# Nanobody side chains at the surface of a DUF2384 protein

The target was a DUF2384 domain-containing protein from Mangrovicoccus, and the sequence used may be just one domain of it. The site combined helical residues, including the target's Glu129, Glu132, Leu133 and Leu167, with loop residues such as Pro123, Met124, Phe170 and Ala172.

Target sequence: MRYVSLKDIACRRSPSMTGPALPPAPEAAPLMRDARIEARMRDAREVEVALTLTASDLPAQAADALQGRLADRLEAALSREFGQLVAAYRARLEEQLAKGQDAALREALNRVRLQTGVLAGLPMADQAEACELLGLSLANPSATMRRKEQKGEILRFTLEGRARYPLFQFDAEAQRLHPAMSAILAERPAGWSDFRLLYWLTRPHRALGDATPAARLGRDPGAVLAAFRDAAEPADHG

The binder was a 114-residue nanobody, numbered sequentially along its chain.

Starting sequence: QVQLVESGGGLVQAEGSLRLSCLVSGDISGFYLMGWYRQAPGKQREFVARITSVGRISYADSVRGRFTISKDNSKKTLYLQMGSLQPEDTAVYYCRLLTSGEYWGQGTQVTVSS

Predicted structure:
Amino acid sequence: MRYVSLKDIACRRSPSMTGPALPPAPEAAPLMRDARIEARMRDAREVEVALTLTASDLPAQAADALQGRLADRLEAALSREFGQLVAAYRARLEEQLAKGQDAALREALNRVRLQTGVLAGLPMADQAEACELLGLSLANPSATMRRKEQKGEILRFTLEGRARYPLFQFDAEAQRLHPAMSAILAERPAGWSDFRLLYWLTRPHRALGDATPAARLGRDPGAVLAAFRDAAEPADHG
Amino acid sequence: QVQLVESGGGLVQAEGSLRLSCLVSGDISGFYLMGWYRQAPGKQREFVARITSVGRISYADSVRGRFTISKDNSKKTLYLQMGSLQPEDTAVYYCRLLTSGEYWGQGTQVTVSS
């Protein structure tokens, strides 16, 4: 039994051939004339979900804003349903751990506990704050930040169903990410998850005088990059 | 080191007004965000208003049109002018500074009676 990836179910779906996702019609008499949701099995572990919404007489700028807001509402609803499934799995995993019947389940639970502990102590920006820190438009913060996330240009986590961005990656004075952070994101090996990268960034590193890479992103970017490239080197070539 | 001290909270009747202040002690340079958050008993802390070092302002929908955020750079003070107060605005109000680090004040109580 395996975890279902949050990426596989979240509203932040794979690049859509149908454009922006839209939520179900609201309870009030909406401008929408039609709404469809389609689900297709991609393989044994993935379901592709597409929402098509037809609205009439909507100006283009209003349509863009509406699509962003509706996509956020759909993401929140799907994240809530997925969160309930994850909670049920966690309870089952904890039951199996208590019985001592499955070492793999015990390790999975310990990994979740580690992740929760590391994330709980980090200063985080929300979507609007991230836009402010980057000098980006505030017209639709969720759409703006989603584009950067999809391109792998920022480190993002979901906490309590909401997007959060570790504060250490921002150079607030320059209104950008630290250049070393941007380089790390661009050079990250495919096998490094967001959490693995976070963990590496937040642990003391001997080459940095036992400072964390996160603490040195601004003041010693060359040393941080060198340490990252060394850590990311495949052992077989190393 | 940076510290934030809120003041100006108190008890006020519905439809009344209050002005909150947040004094920043210590040095800050470059770009920053300052803002107000609030937390009612048993609820999560929520965003109220924010202003950047260059003057860009944002409000939560629930306070837009009733609250005004401003800053006085010479006094290193952030303000929240709260008008048309309702019982739902009752909360502890916190000042937040976001730059390369995150700083919070200890909070000031605002109570709106009806």

Nothing was measured in a lab: all structures and binding effects here are computational predictions. Each mutant was made from the best design so far and compared with it.

## CDR1 and CDR3 at the glutamate helix

The first mutant carried Leu33Asp in CDR1, where the leucine had rested against the target's Glu132 and Leu133. The replacement was predicted to be strongly deleterious, and no reliable binding pose emerged. Aspartate probably removed a hydrophobic contact while bringing negative charge to an already acidic surface.

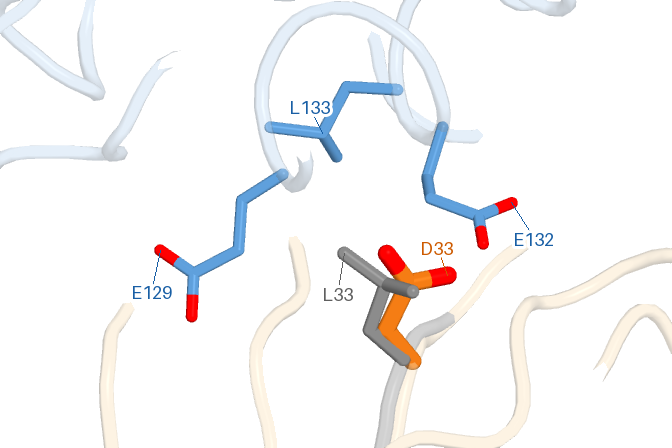
Leu33Asp, overlaid on the earlier pose near the target's Glu129, Glu132 and Leu133, with the old side chain gray, the new one orange and target residues blue. Throughout, dashed lines are the polar contacts of just the one model drawn; some don't hold up in repeat predictions, and the text doesn't count them.

Next came Ser29Pro in CDR1 with Leu98Lys in CDR3. Ser29 had hydrogen-bonded to the target's Glu173, and Leu98 had lain against Glu129 and Leu167. Predicted to be highly beneficial, this pair became the best design so far.

Pro29 made no lasting contact, while Lys98 kept the leucine's neighbours and added a salt bridge to Glu129 and a hydrogen bond to the Met124 backbone. The pose also shifted: the binder's Tyr32 engaged Leu133 and Leu167, its Phe31 left Glu132 and Gln175, and its Leu33 left Glu132. Lysine's long stem and charged tip plausibly suited this partly oily, partly acidic spot, but the proline may have contributed too.

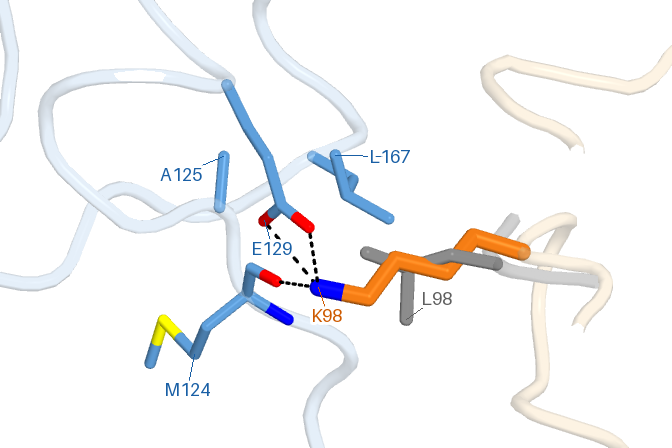
Leu98Lys near the target's Met124, Ala125, Glu129 and Leu167, with the old binder overlaid on the new pose.

## CDR2, CDR3 and the flanking target loops

Ser53Gly and Ile57Thr both altered CDR2. Ser53 had only grazed the target's Ala172 and Glu173, and Ile57 had no consistent partner. The combination was predicted to be beneficial and was carried forward.

Gly53 still brushed Ala172, and Thr57 stayed out of contact. Elsewhere, the binder's Val54 met Ala174, and its Tyr32 reached Ala172 while losing a hydrogen bond to the Leu167 backbone. Glycine may have let the loops settle together, though neither replacement was tested alone.

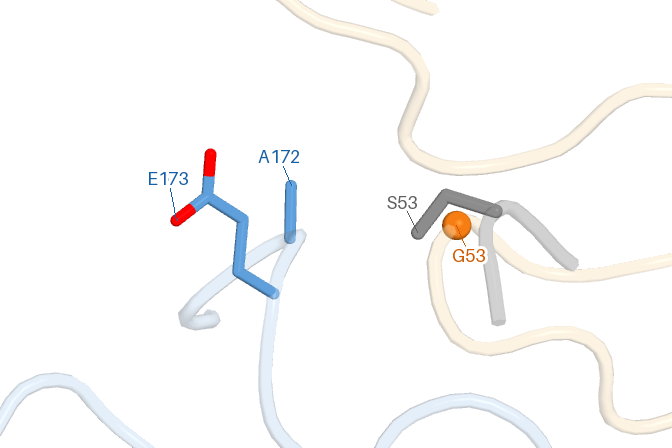
Ser53Gly beside the target's Ala172 and Glu173.

Lys98Trp replaced the lysine that linked CDR3 to the target's Glu129 and Met124 backbone. The prediction was severely deleterious, with no dependable pose. Tryptophan cannot form the salt bridge, and its rigid rings may not have fitted a space that had accepted leucine and lysine.

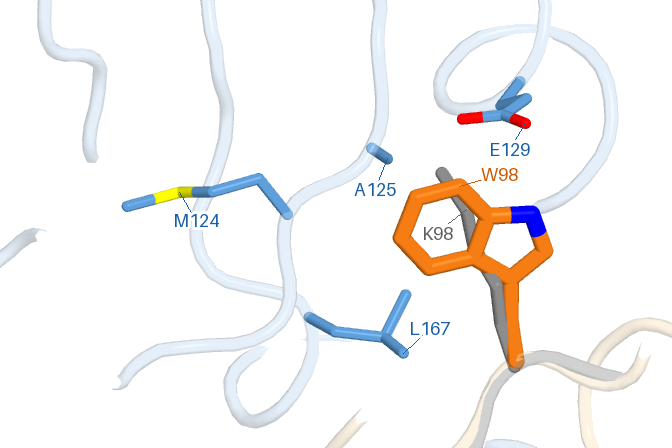
Lys98Trp, overlaid on the earlier pose among the target's Met124, Ala125, Glu129 and Leu167.

Another mutant combined Gly53Glu in CDR2 with Gly101Asp in CDR3. These glycines had lightly touched the target's Ala172 and Pro123, respectively. Together the replacements were predicted to be strongly deleterious, leaving the binder's placement uncertain. Added negative charge near an acidic site could have been responsible, as could the loss of glycine's backbone freedom.

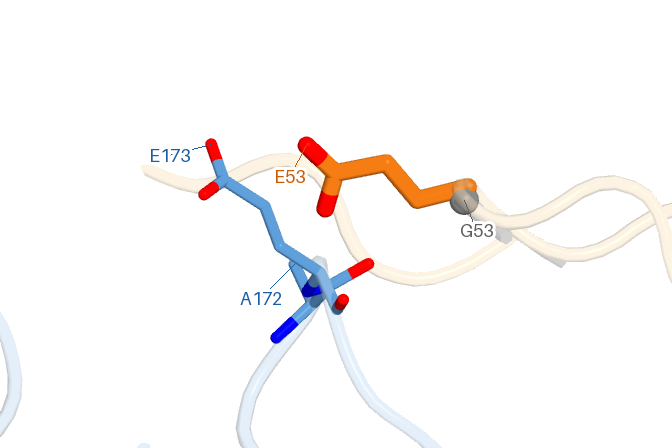
Gly53Glu, overlaid on the earlier pose beside the target's Ala172 and Glu173.

Phe31Tyr in CDR1 was paired with Gly101Ile. Phe31 had just skimmed the target's Ala172, as Gly101 had Pro123. A large deleterious effect was predicted, and no convincing complex formed. Such faint contacts explain little, although both mutants that replaced Gly101 fared poorly, hinting that CDR3 needed a small or flexible residue there.

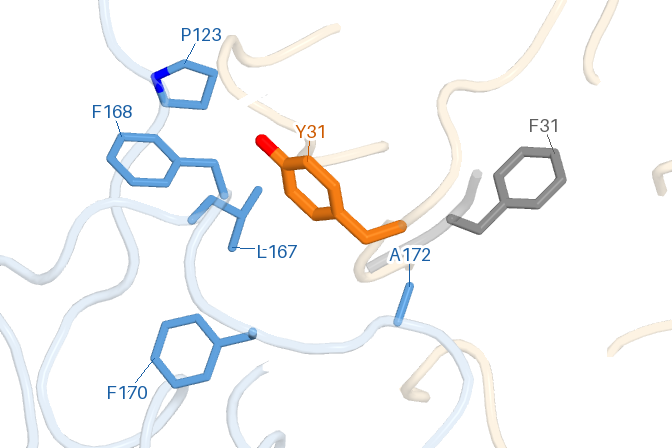
Phe31Tyr, overlaid on the earlier pose near the target's Pro123, Leu167, Phe168, Phe170 and Ala172.

## Around the target's Glu129 and Glu132

Leu33Arg changed a binder leucine that by now sat against the target's Glu129 and Leu133. It was predicted to be highly deleterious, and the binder could not be placed with confidence. Since aspartate had also fared poorly here, the position probably needed a hydrophobic fit that neither charge could supply.

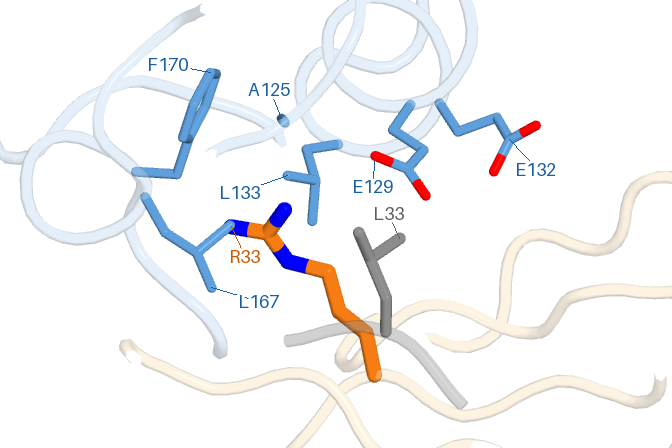
Leu33Arg, overlaid on the earlier pose near target residues including Glu129, Glu132, Leu133 and Leu167.

Thr52Asn in CDR2 arrived with Lys98Asn. Thr52 had nestled against the target's Glu132 and Leu133, while Lys98 held Glu129 and the Met124 backbone. The modelled effect was sharply deleterious, without a trustworthy pose. Asparagine lacks lysine's reach and charge as well as threonine's methyl group, so either replacement could have hurt.

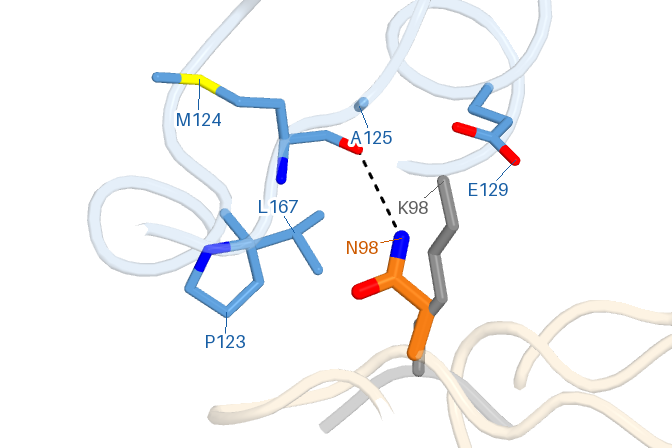
Lys98Asn near the target's Pro123, Met124, Ala125, Glu129 and Leu167.

Leu33Thr was combined with Arg96Lys in CDR3. Leu33 had contacted the target's Glu129 and Leu133, and Arg96 had formed a salt bridge with Glu129. This mutant was predicted to be strongly deleterious and yielded no reliable pose. Threonine offers less hydrophobic surface than leucine, and lysine keeps arginine's charge but not its geometry; their shares of the loss could not be separated.

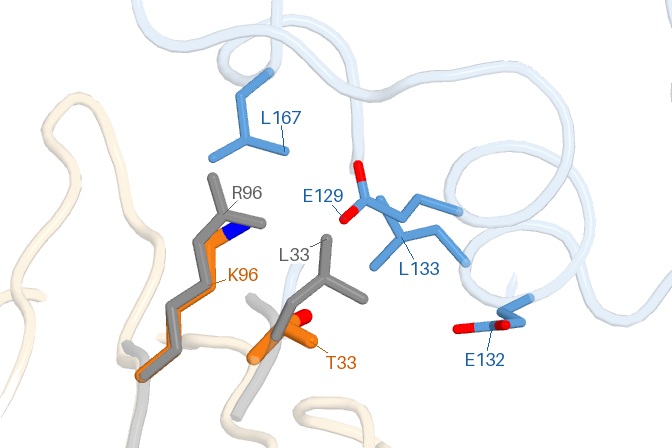
Leu33Thr and Arg96Lys, overlaid on the earlier pose near the target's Glu129, Glu132, Leu133 and Leu167.

Arg56Asn in CDR2 came with Thr99Trp in CDR3. Arg56 had lain along the target's Glu132 and Gly135, hydrogen-bonding to the backbones of Cys131 and Leu136, whereas Thr99 had only brushed Pro123 and Leu167. The pair was predicted to be very deleterious, and the pose became uncertain. Asparagine may have been too short to reach those backbone groups, or tryptophan may have crowded CDR3.

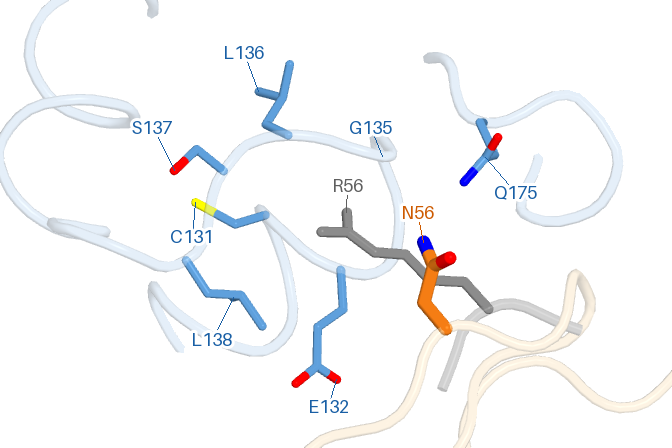
Arg56Asn near target residues including Cys131, Glu132, Gly135 and Leu136.

## The patch around the target's Leu167 and Phe170

Tyr32Trp in CDR1 was tried with Glu102Asp in CDR3. Tyr32 had covered the target's Leu167, Phe170 and Ala172, and Glu102 had grazed Pro123 and Met124. The result was predicted to be neutral, so the best design so far stayed unchanged.

Trp32 kept Leu167 and Ala172 but lost Phe170, and Asp102 brushed only Pro123. The binder's Val54 traded its Ala174 contact for a backbone-to-backbone hydrogen bond with Ala172. The patch apparently had room for another aromatic ring.

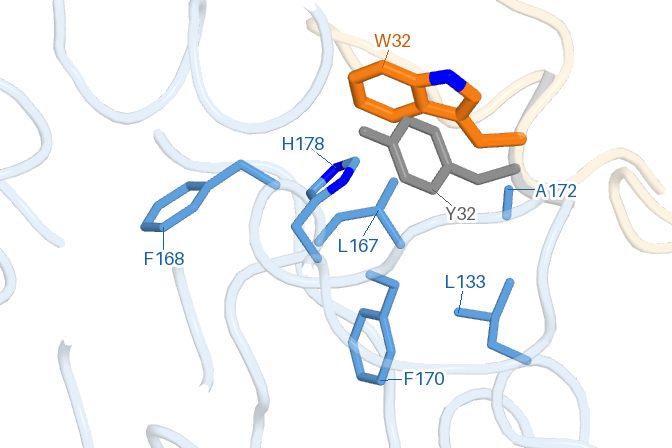
Tyr32Trp near target residues including Leu133, Leu167, Phe170 and Ala172.

Tyr32Leu and Lys98Arg changed both the ring over the target's Leu167, Phe170 and Ala172 and the lysine bonded to Glu129 and Met124. Their joint effect was predicted to be deleterious.

Leu32 nevertheless kept the tyrosine's partners and added Leu133. Arg98 preserved the lysine's bonds and touched Leu167, and the binder's Arg56 gained Leu138. These contacts did not explain the decline.

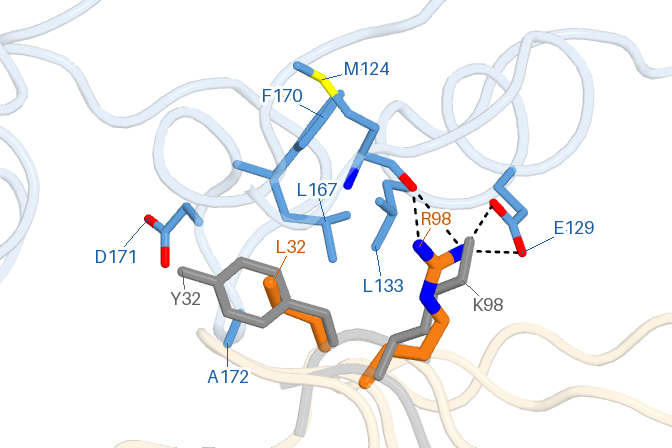
Tyr32Leu and Lys98Arg near target residues including Met124, Glu129, Leu133, Leu167, Phe170 and Ala172.

## CDR2 at the helix and CDR3 near the target's Pro123

Thr52Asn was then tested alone, at the threonine lying against the target's Glu132 and Leu133. It was predicted to be strongly deleterious. Asn52 hydrogen-bonded to the Glu132 backbone but lost the threonine's close fit, and the binder's Arg56 no longer rested on Glu132. Shape probably mattered more than the added bond, and this replacement might alone have accounted for the earlier double asparagine result.

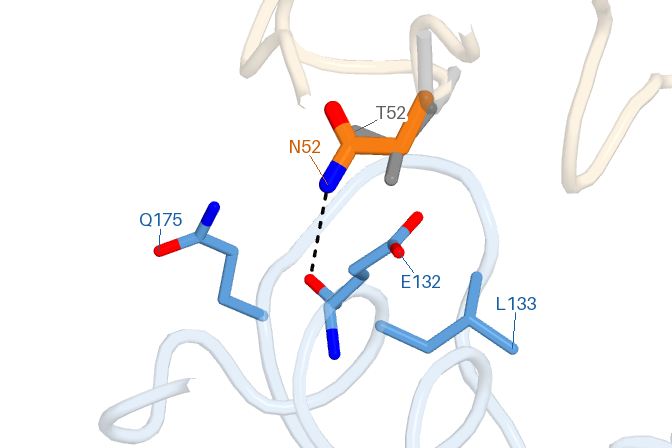
Thr52Asn beside the target's Glu132, Leu133 and Gln175.

Thr99Ser removed a methyl group from a CDR3 residue in faint contact with the target's Pro123 and Leu167. The replacement was predicted to be beneficial, giving a new best design so far. Ser99 touched the same residues just as lightly, so the contacts offered no explanation; a smaller side chain may have eased the loop's conformation.

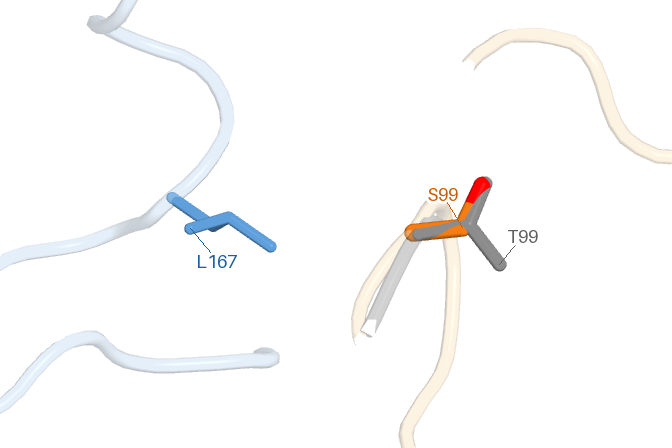
Thr99Ser beside the target's Leu167.

Arg56Tyr was paired with Ser100Pro in CDR3. Arg56 had bonded to the target's Cys131 and Leu136 backbones while lying along Glu132 and Gly135, and Ser100 had skimmed Pro123. The prediction was heavily deleterious, with no credible pose. Like asparagine, tyrosine may have been unable to reproduce arginine's hydrogen bonds, but proline could also have distorted CDR3.

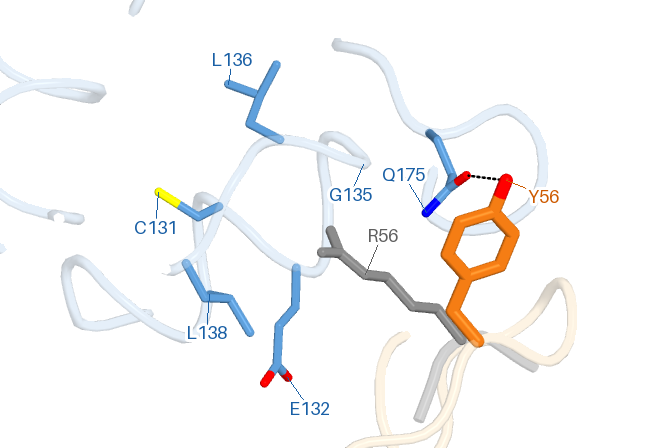
Arg56Tyr near target residues including Cys131, Glu132, Gly135 and Leu136.

## What this target wants from a binder

The best design overall carried Ser29Pro, Ser53Gly, Ile57Thr, Leu98Lys and Thr99Ser. It was predicted to be far better than the start, with a confidently modelled interface.

Final sequence: QVQLVESGGGLVQAEGSLRLSCLVSGDIPGFYLMGWYRQAPGKQREFVARITGVGRTSYADSVRGRFTISKDNSKKTLYLQMGSLQPEDTAVYYCRLKSSGEYWGQGTQVTVSS

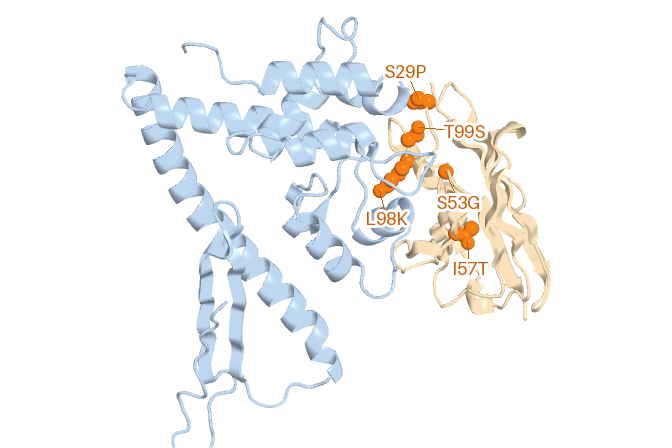
The final complex, with the target pale blue, the binder pale orange and side chains that differ from the start as orange spheres.

The predictions favored long, positive side chains placed precisely around the acidic helix. The binder's Arg50, never varied, formed salt bridges with the target's Glu129 and Glu132, while its Lys98 joined Glu129 to the Met124 backbone and its Arg56 bonded to the Cys131 and Leu136 backbones. The binder's Ser58 and Glu102 added hydrogen bonds to Glu132 and the Met124 backbone, respectively.

They also favored a snug fit against the target's Leu133, supplied by the binder's Leu33 and Thr52. An aromatic residue at binder position 32 suited the Leu167, Phe170 and Ala172 patch, with Val54 covering the neighbouring target loop. Small residues were favored at binder positions 53, 99 and 101, although only Ser99 was tested in isolation.

The clearest things to avoid were either charge at binder position 33, asparagine at 52 and tryptophan at 98. Replacing the binder's Arg56, Arg96 or Gly101 also looked risky, though each was only ever changed alongside another residue.